Sequence Edits to a 68-Residue Minibinder Against a Nocardia Thioredoxin Family Protein

The target was a thioredoxin family protein from Nocardia, possibly one domain of a longer sequence.

Target sequence: MPTLPLTPANFEAVITRHPIVLVDWWADWCGWCTRFAPVYESSAERHPDIVHGTVDAVAEEAMKNAAEVSAYPTLMAYREGLLVYNEAGYIDSESLEELVQNIKWLDMEKIRREFAEQHGAPADPYGAVVPAVPGATSRMAGLAPIPSRYGWPGL

Starting binder sequence: DFEERAEYFEEAFREATSPEEYQYLMREIRKELKKLKGEERRRLRQVLLYGYFLFYNRNGPFYFFKKQ

Every structure and every binding outcome below was computed from modelled interfaces; none was measured.

Step 1 combined two edits to the starting sequence, L49->I and F64->V. L49, in the binder's third helix, packed against the target's Y85, N102, I103 and L106. F64, in the C-terminal loop, packed against the target's F11, A66, A67 and M76. Binding to the target was examined for the L49->I, F64->V variant, and the predicted result was a large loss relative to the working design, which stayed as it was. Neither new side chain was placed reliably enough for its contacts to be read. Both edits reshaped or shrank a hydrophobic side chain, which may have weakened the packing, but the two effects cannot be separated.

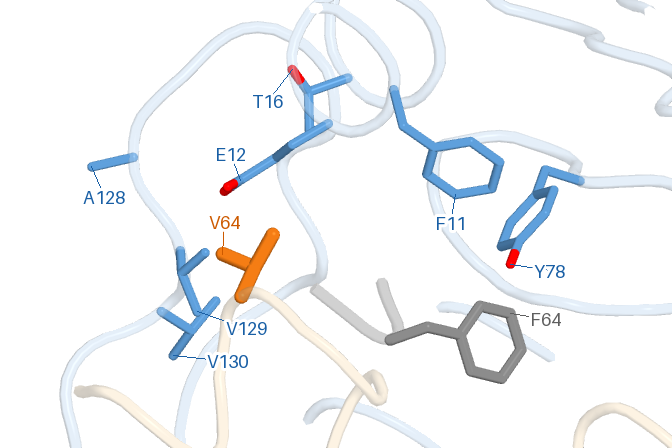
Close-up of F64->V, with the variant laid onto the earlier design's pose: old side chain gray, new one orange, and target residues, including F11, T16 and Y78, blue. The close-ups each come from a single predicted structure, whose polar contacts are dashed; the discussion ignores those that don't recur across predictions.

Step 2 combined R14->Q and F65->Y. R14, in the first helix, formed a salt bridge with the target's E114 while sitting near the like-charged K110. F65, in the C-terminal loop, packed against the target's F11, M63 and A66. Within the binder, the R14->Q, F65->Y change was predicted to decrease affinity for the target, and the working design was kept. Q14 made only marginal contact with K110 and E114, and Y65 packed against the target's R149 instead. The pose also shifted: the binder's P19 and Y22 lost the target's W152, Q46 lost L106, and Y52 gained N86. Neutral glutamine cannot form a salt bridge, which may have contributed, though the edits were not tested apart.

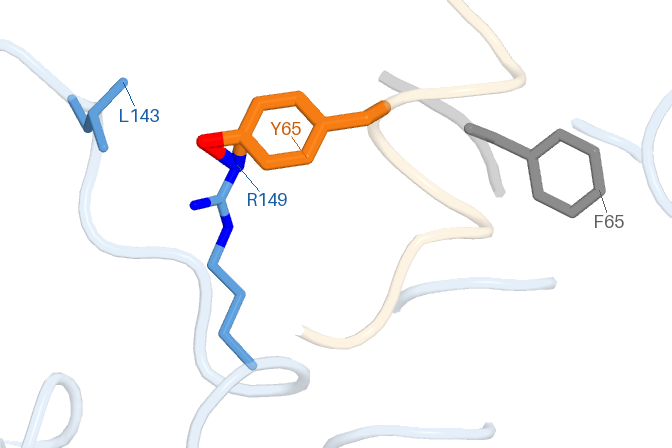
Close-up of F65->Y, with the old binder laid onto the new pose and the target's L143 and R149 drawn.

Step 3 made one edit, N57->Q, near the end of the third helix. N57 packed against the target's L82, its side chain hydrogen bonded to the backbone of L83, and its own backbone hydrogen bonded to H119. What was modelled here was N57->Q, and it appeared to impair predicted binding severely; the working design did not change. Q57 packed against the target's F115 and Q118, and the earlier hydrogen bonds were gone. As the pose shifted, the binder's P19, Y22 and F55 lost contacts with W152, while Y52 gained packing and a hydrogen bond at N86. Glutamine carries the same amide on a longer side chain, so the extra length was probably what this site did not accommodate.

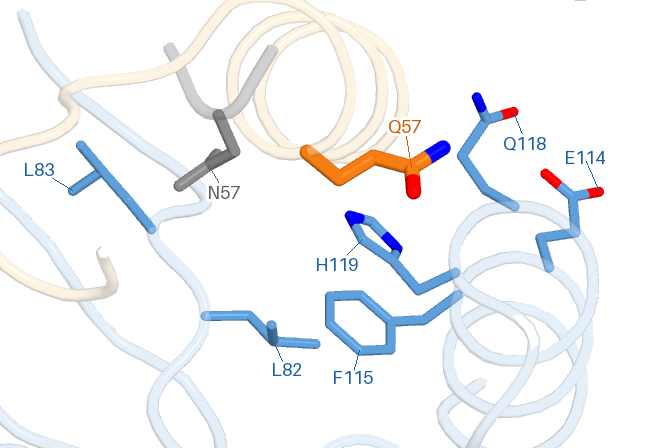
Close-up of N57->Q, with target residues including L82, L83, F115, Q118 and H119.

Step 4 made one edit, R45->Y, in the third helix. R45 formed a salt bridge with the target's E98 and packed against N102. Binding to the target was examined for the R45->Y variant, and the predicted result was a clear gain over the working design. The edit was carried forward. Y45 packed against the target's E98, L99 and N102, while the hydrogen bond from the backbone of the binder's F55 to W152 was lost. The aromatic ring probably suited the hydrophobic L99 better than a charged side chain did.

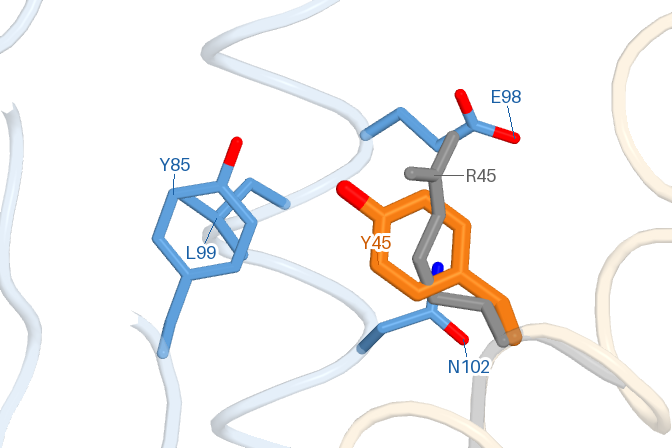
Close-up of R45->Y, with the target's Y85, E98, L99 and N102.

Step 5 tested N59->R on the design now carrying Y45. N59, in the C-terminal loop, had only marginal contact with the target's H119 and Y150. Within the binder, the N59->R change was not predicted to alter affinity for the target, and the working design was retained. R59 came only marginally near the target's L143, and the binder's Y63 lost its packing against E12. The site appeared to contribute little with either side chain.

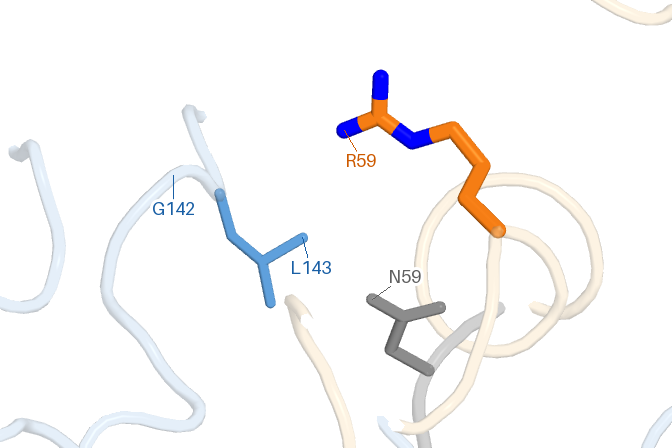
Close-up of N59->R, with the old binder laid onto the new pose and the target's G142 and L143 drawn.

Step 6 combined Y45->W and Y52->L, both in the third helix. Y45 packed against the target's E98, L99 and N102. Y52 packed against V84, Y85, N86 and E87 and hydrogen bonded to E87. What was modelled in this case was Y45->W with Y52->L, and the pair appeared to impair predicted binding; the working design stood. W45 kept its predecessor's contacts and added packing against Y85 and a hydrogen bond to E98. L52 kept only V84 and Y85. Elsewhere, the binder's L54 gained E114, F55 lost W152 and Y63 lost E12. Leucine cannot hydrogen bond through its side chain, so position 52 is the likelier source of the loss, although neither edit was isolated.

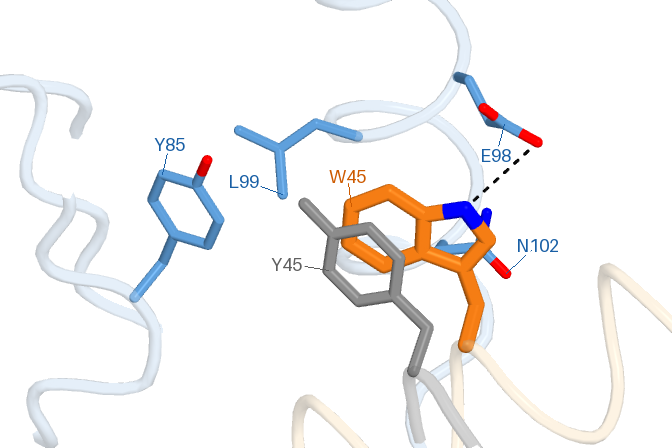
Close-up of Y45->W, with the target's Y85, E98, L99 and N102.

Step 7 combined F55->M, at the end of the third helix, with N59->R in the loop. F55 packed against the target's W152, and N59 made marginal contact with H119 and Y150. Binding to the target was examined for the F55->M, N59->R variant, and the predicted result was parity with the working design, which was kept. M55 had only marginal contact with the target's L143, and R59 with H119 and G135. The binder's Y52 gained a hydrogen bond to the backbone of N86, and Y63 lost E12. The packing against W152 therefore seemed dispensable in this model.

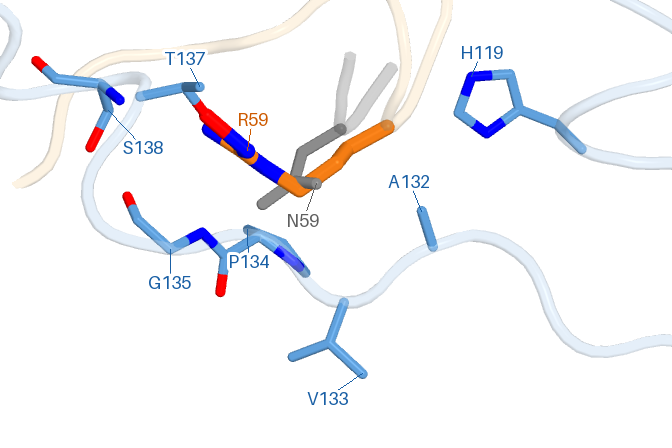
Close-up of N59->R, with target residues including H119, P134, G135 and T137.

Step 8 combined Q46->I and Y56->T in the third helix. The side chain of Q46 hydrogen bonded to both the backbone and the side chain of the target's N102 and packed against W105 and L106. Y56 packed against L83 and N86 and hydrogen bonded to N86. Within the binder, the Q46->I, Y56->T change was predicted to decrease affinity for the target by a large margin, and the working design remained in place. I46 still packed against N102, W105 and L106 but made no hydrogen bonds. T56 reached only L83, packing there and hydrogen bonding to its backbone. The neighbouring N57 lost L82 and its hydrogen bond to L83, gaining F115 instead, and Y63 lost E12. Isoleucine could not replace glutamine's polar contacts, which may explain part of the loss; the share due to Y56->T is unknown.

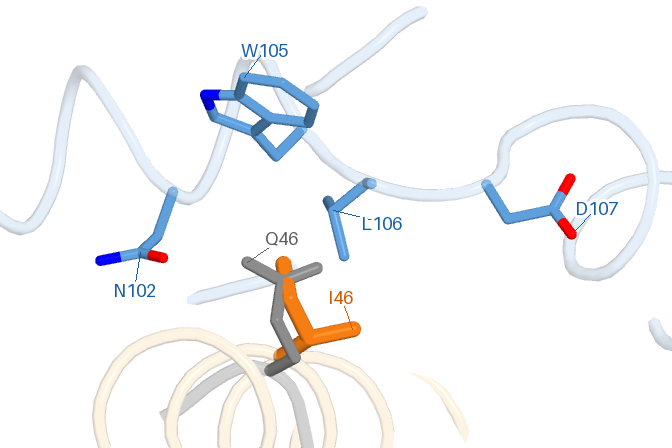
Close-up of Q46->I, with the target's N102, W105, L106 and D107.

Step 9 made one edit, Q68->S, at the last residue of the binder. Q68 hydrogen bonded to the target's T137 and packed against it. What was modelled was Q68->S, and it appeared to leave predicted binding unaffected, so the working design was unchanged. S68 made no lasting contact with the target. The shorter side chain probably could not reach T137, and that contact seemed to matter little.

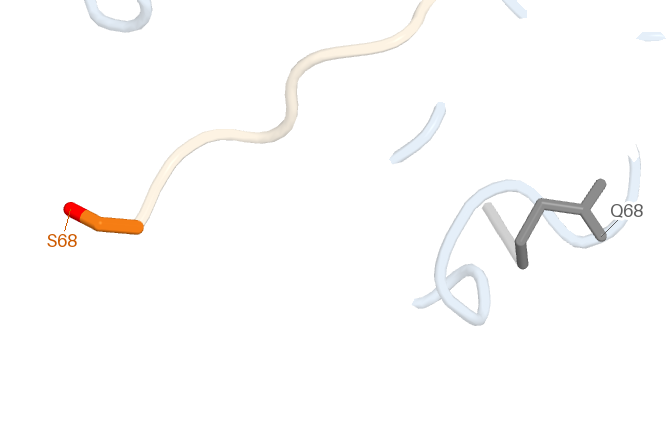
Close-up of Q68->S, with the old binder laid onto the new pose; no target residue is close enough to be drawn.

Step 10 combined E10->Y in the first helix with R41->F in the third. E10 formed a salt bridge with the target's K110. R41 formed one with E98 and also packed against it. Binding to the target was examined for the E10->Y, R41->F variant, and the predicted result was a loss relative to the working design, which was retained. Y10 packed against K110 and F41 against E98, while the binder's Y45 lost its packing against E98. Both edits exchanged a charge-paired side chain for an uncharged aromatic one, and packing alone probably did not compensate. The pair leaves open which exchange mattered more.

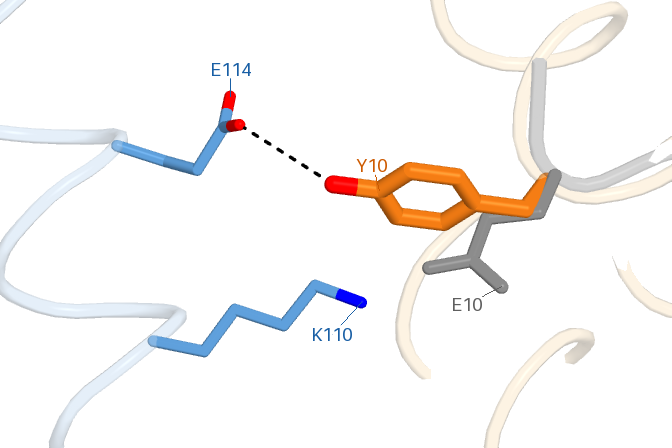
Close-up of E10->Y, with the target's K110 and E114.

Step 11 made one edit, K67->V, in the C-terminal tail, where K67 had no lasting contact with the target. Within the binder, the K67->V change was not predicted to alter affinity for the target, and the working design was kept. V67 also made no lasting contact, which fits a residue lying outside the interface.

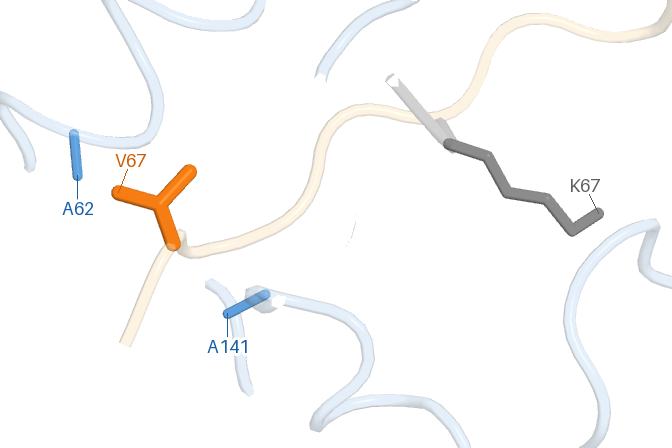
Close-up of K67->V, with the old binder laid onto the new pose and the target's A62 and A141 drawn.

Step 12 made one edit, K66->F, at the preceding tail residue. K66 had only marginal contact with the target's A128. What was modelled was K66->F, and it appeared to leave predicted binding unaffected; the working design stayed the same. F66 settled against no part of the target, so the added hydrophobic bulk probably had no surface to cover.

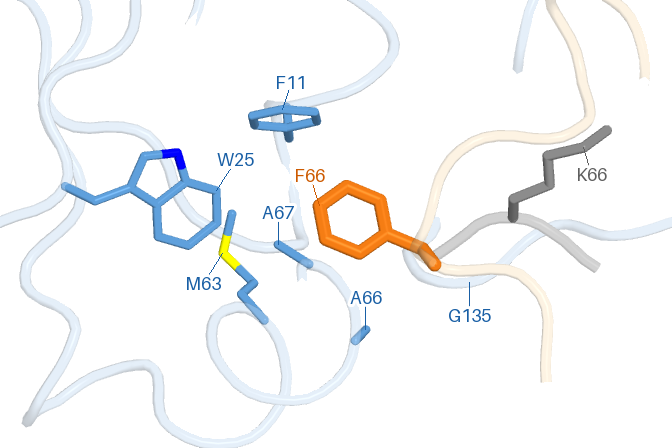
Close-up of K66->F, with the old binder laid onto the new pose and target residues including F11, W25, M63 and G135.

Step 13 returned to the third helix with a single edit, Y45->L. Y45 packed against the target's E98, L99 and N102. Binding to the target was examined for the Y45->L variant, and the predicted result was parity with the working design, which kept Y45. L45 packed against E98, N102, W152 and P153. The pose shifted, so that the binder's R30 hydrogen bonded to the backbone of G151 and packed against P153, L33 also gained P153, and F55 lost W152. Both side chains are largely hydrophobic, which suggests that this site does not strictly require an aromatic ring.

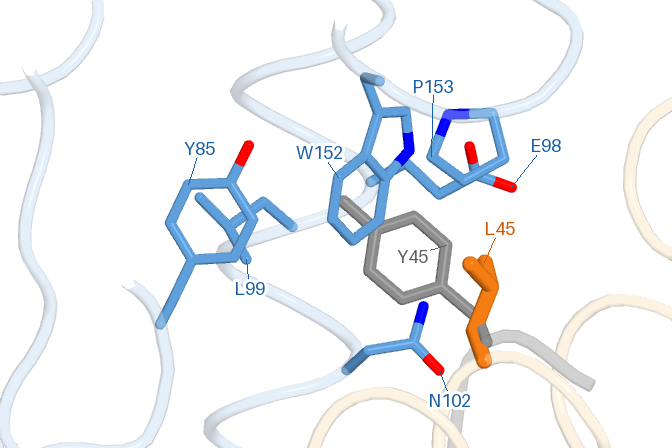
Close-up of Y45->L, with target residues including E98, L99, N102, W152 and P153.

Step 14 combined F53->L in the third helix with F65->R in the loop. F53 packed against the target's L82, I111 and F115, and F65 against P8. Within the binder, the F53->L, F65->R change was predicted to decrease affinity for the target, and the working design was not replaced. L53 kept the contacts of F53 and added V84, while R65 had only marginal contact with E12. The binder's Y50 lost K110, F55 lost W152, and N57 lost its backbone hydrogen bond to H119. Charged arginine was probably a poor substitute for phenylalanine's packing, but a contribution from the smaller L53 cannot be excluded.

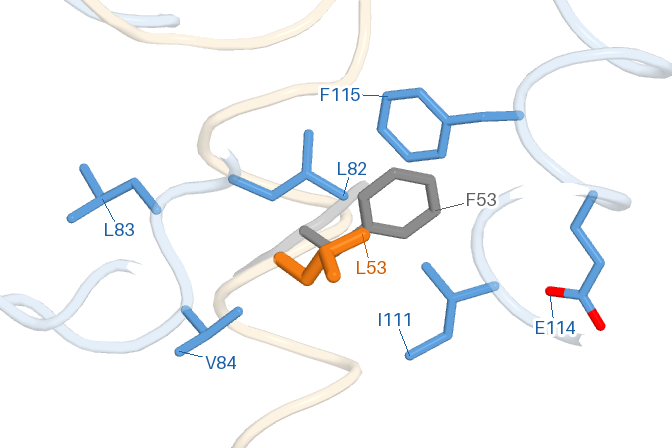
Close-up of F53->L, with target residues including L82, V84, I111 and F115.

Step 15 combined F62->Y and K67->Y in the C-terminal segment. F62 hydrogen bonded through its backbone to the target's Y78 and packed against L83 and Y150, while K67 had no lasting contact. What was modelled was F62->Y with K67->Y, and the pair appeared to leave predicted binding unaffected; the working design was retained. Y62 kept the backbone hydrogen bond and L83 but lost Y150, and Y67 packed against G142. Tyrosine preserves the aromatic ring of phenylalanine, which may be why the first edit was tolerated.

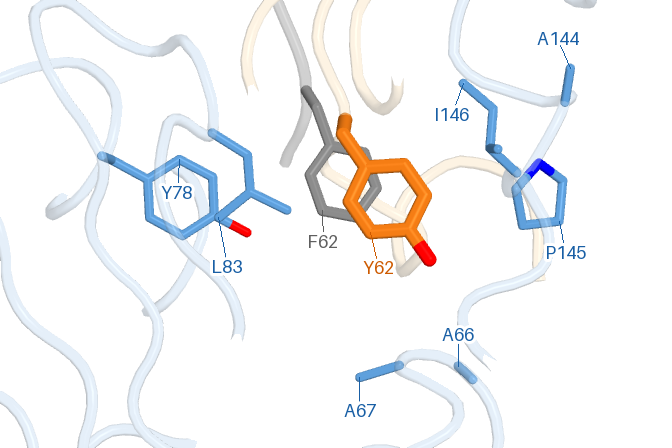
Close-up of F62->Y, with target residues including A66, Y78, L83 and P145.

Step 16 combined R30->Q in the second helix with F64->W in the loop. R30 packed against the target's E87 and formed a salt bridge with it, and F64 packed against F11. Binding to the target was examined for the R30->Q, F64->W variant, and the predicted result was parity with the working design, which was kept. Q30 hydrogen bonded to E87, and W64 packed against F11, W25, A67 and P145. Each replacement kept a suitable kind of contact, polar at E87 and aromatic in the loop, although one edit could have masked the effect of the other.

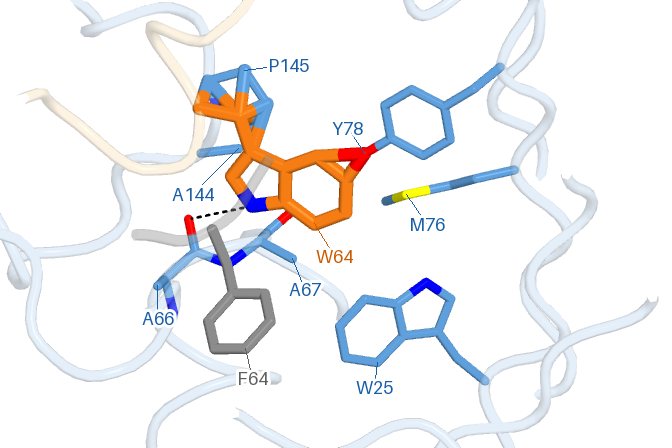
Close-up of F64->W, with the old binder laid onto the new pose and target residues including W25, A67, M76 and P145.

Step 17 combined R41->E in the third helix with F65->Y in the loop. R41 formed a salt bridge with the target's E98 and packed against it, and F65 packed against P8. Within the binder, the R41->E, F65->Y change was predicted to decrease affinity for the target, and the working design remained. E41 sat close to E98, and Y65 made no lasting contact. Two negative charges side by side probably repelled each other, though the loss of loop packing may also have contributed.

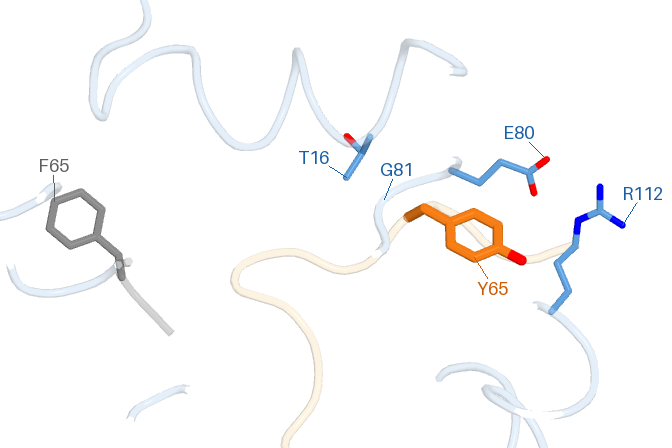
Close-up of F65->Y, with the old binder laid onto the new pose and the target's T16, E80, G81 and R112 drawn.

Step 18 combined Y50->F and Y52->H in the third helix. Y50 packed against the target's K110 and E114 and hydrogen bonded to E114. Y52 packed against V84, Y85, N86 and E87 and hydrogen bonded to E87. What was modelled was Y50->F with Y52->H, and the pair appeared to enhance predicted binding clearly. Both edits were carried forward. F50 lost the hydrogen bond but packed against K110, I111 and E114. H52 kept the packing and the hydrogen bond to E87 and added one to the backbone of N86. The binder's L54 gained E114, while Y56 lost its hydrogen bond to N86 and Y63 lost E12. A nonpolar ring beside I111 and a polar ring beside N86 and E87 seem well matched, but the gain belongs to the pair.

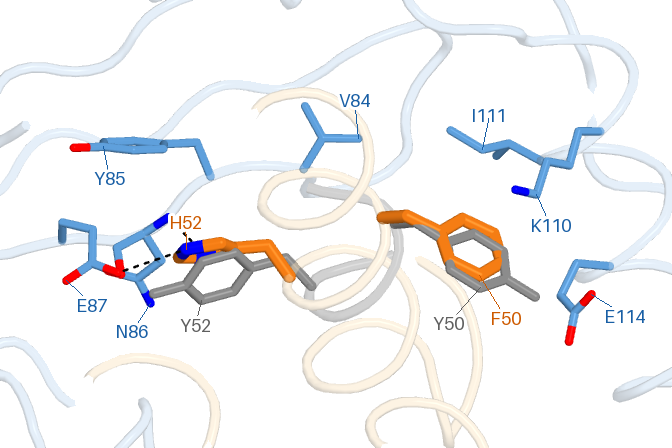
Close-up of Y52->H and Y50->F, with target residues including V84, N86, E87, K110, I111 and E114.

The best design overall was therefore the one from step 18, which differed from the start by R45->Y, Y50->F and Y52->H and was predicted to bind better than the starting design.

Final binder sequence: DFEERAEYFEEAFREATSPEEYQYLMREIRKELKKLKGEERRRLYQVLLFGHFLFYNRNGPFYFFKKQ

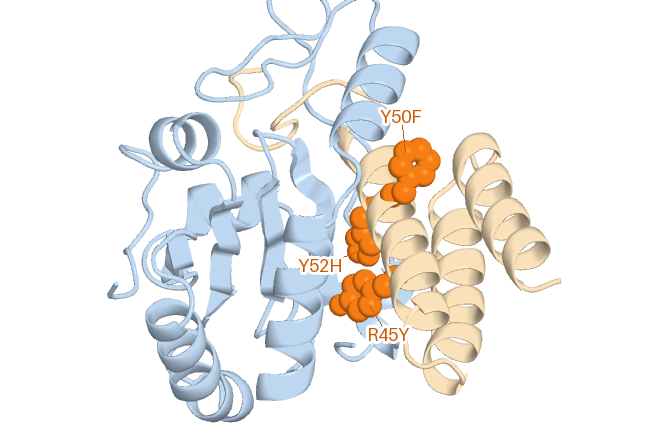
The whole final complex, with the target pale blue, the binder pale orange, and the side chains that differ from the start shown as orange spheres.

The predictions favored a binder whose third helix carries most of the interface. Position 45 favored a largely hydrophobic side chain beside the target's E98, L99 and N102: tyrosine improved on arginine, and leucine matched tyrosine. Position 57 favored asparagine, and the longer glutamine was strongly disfavored. Position 52 seemed to need a side chain that both packs and hydrogen bonds near N86 and E87; histidine fared well and leucine poorly, each alongside another edit. Phenylalanine at position 50 packed against K110, I111 and E114, and it too was tested only in a pair.

Other preferences are less certain for the same reason. Glutamine at 46, with its hydrogen bonds to N102, and leucine at 49 look worth keeping. Positive charge at 41 suits E98, and both a neutral and a negative replacement accompanied losses. The salt bridges from E10 to K110 and from R14 to E114 also look worth preserving, whereas glutamine at 30 was tolerated opposite E87. In the loop, positions 62 and 64 accepted another aromatic residue, while valine at 64 was part of a large loss. Every replacement of F65 accompanied a loss, so phenylalanine is the cautious choice there.

Positions 59, 66, 67 and 68 lie at the margin, and edits there changed little; F55 also appeared replaceable. The main things to avoid are a negative charge facing E98, a longer side chain at 57, and the loss of polar contacts around N102 and E87.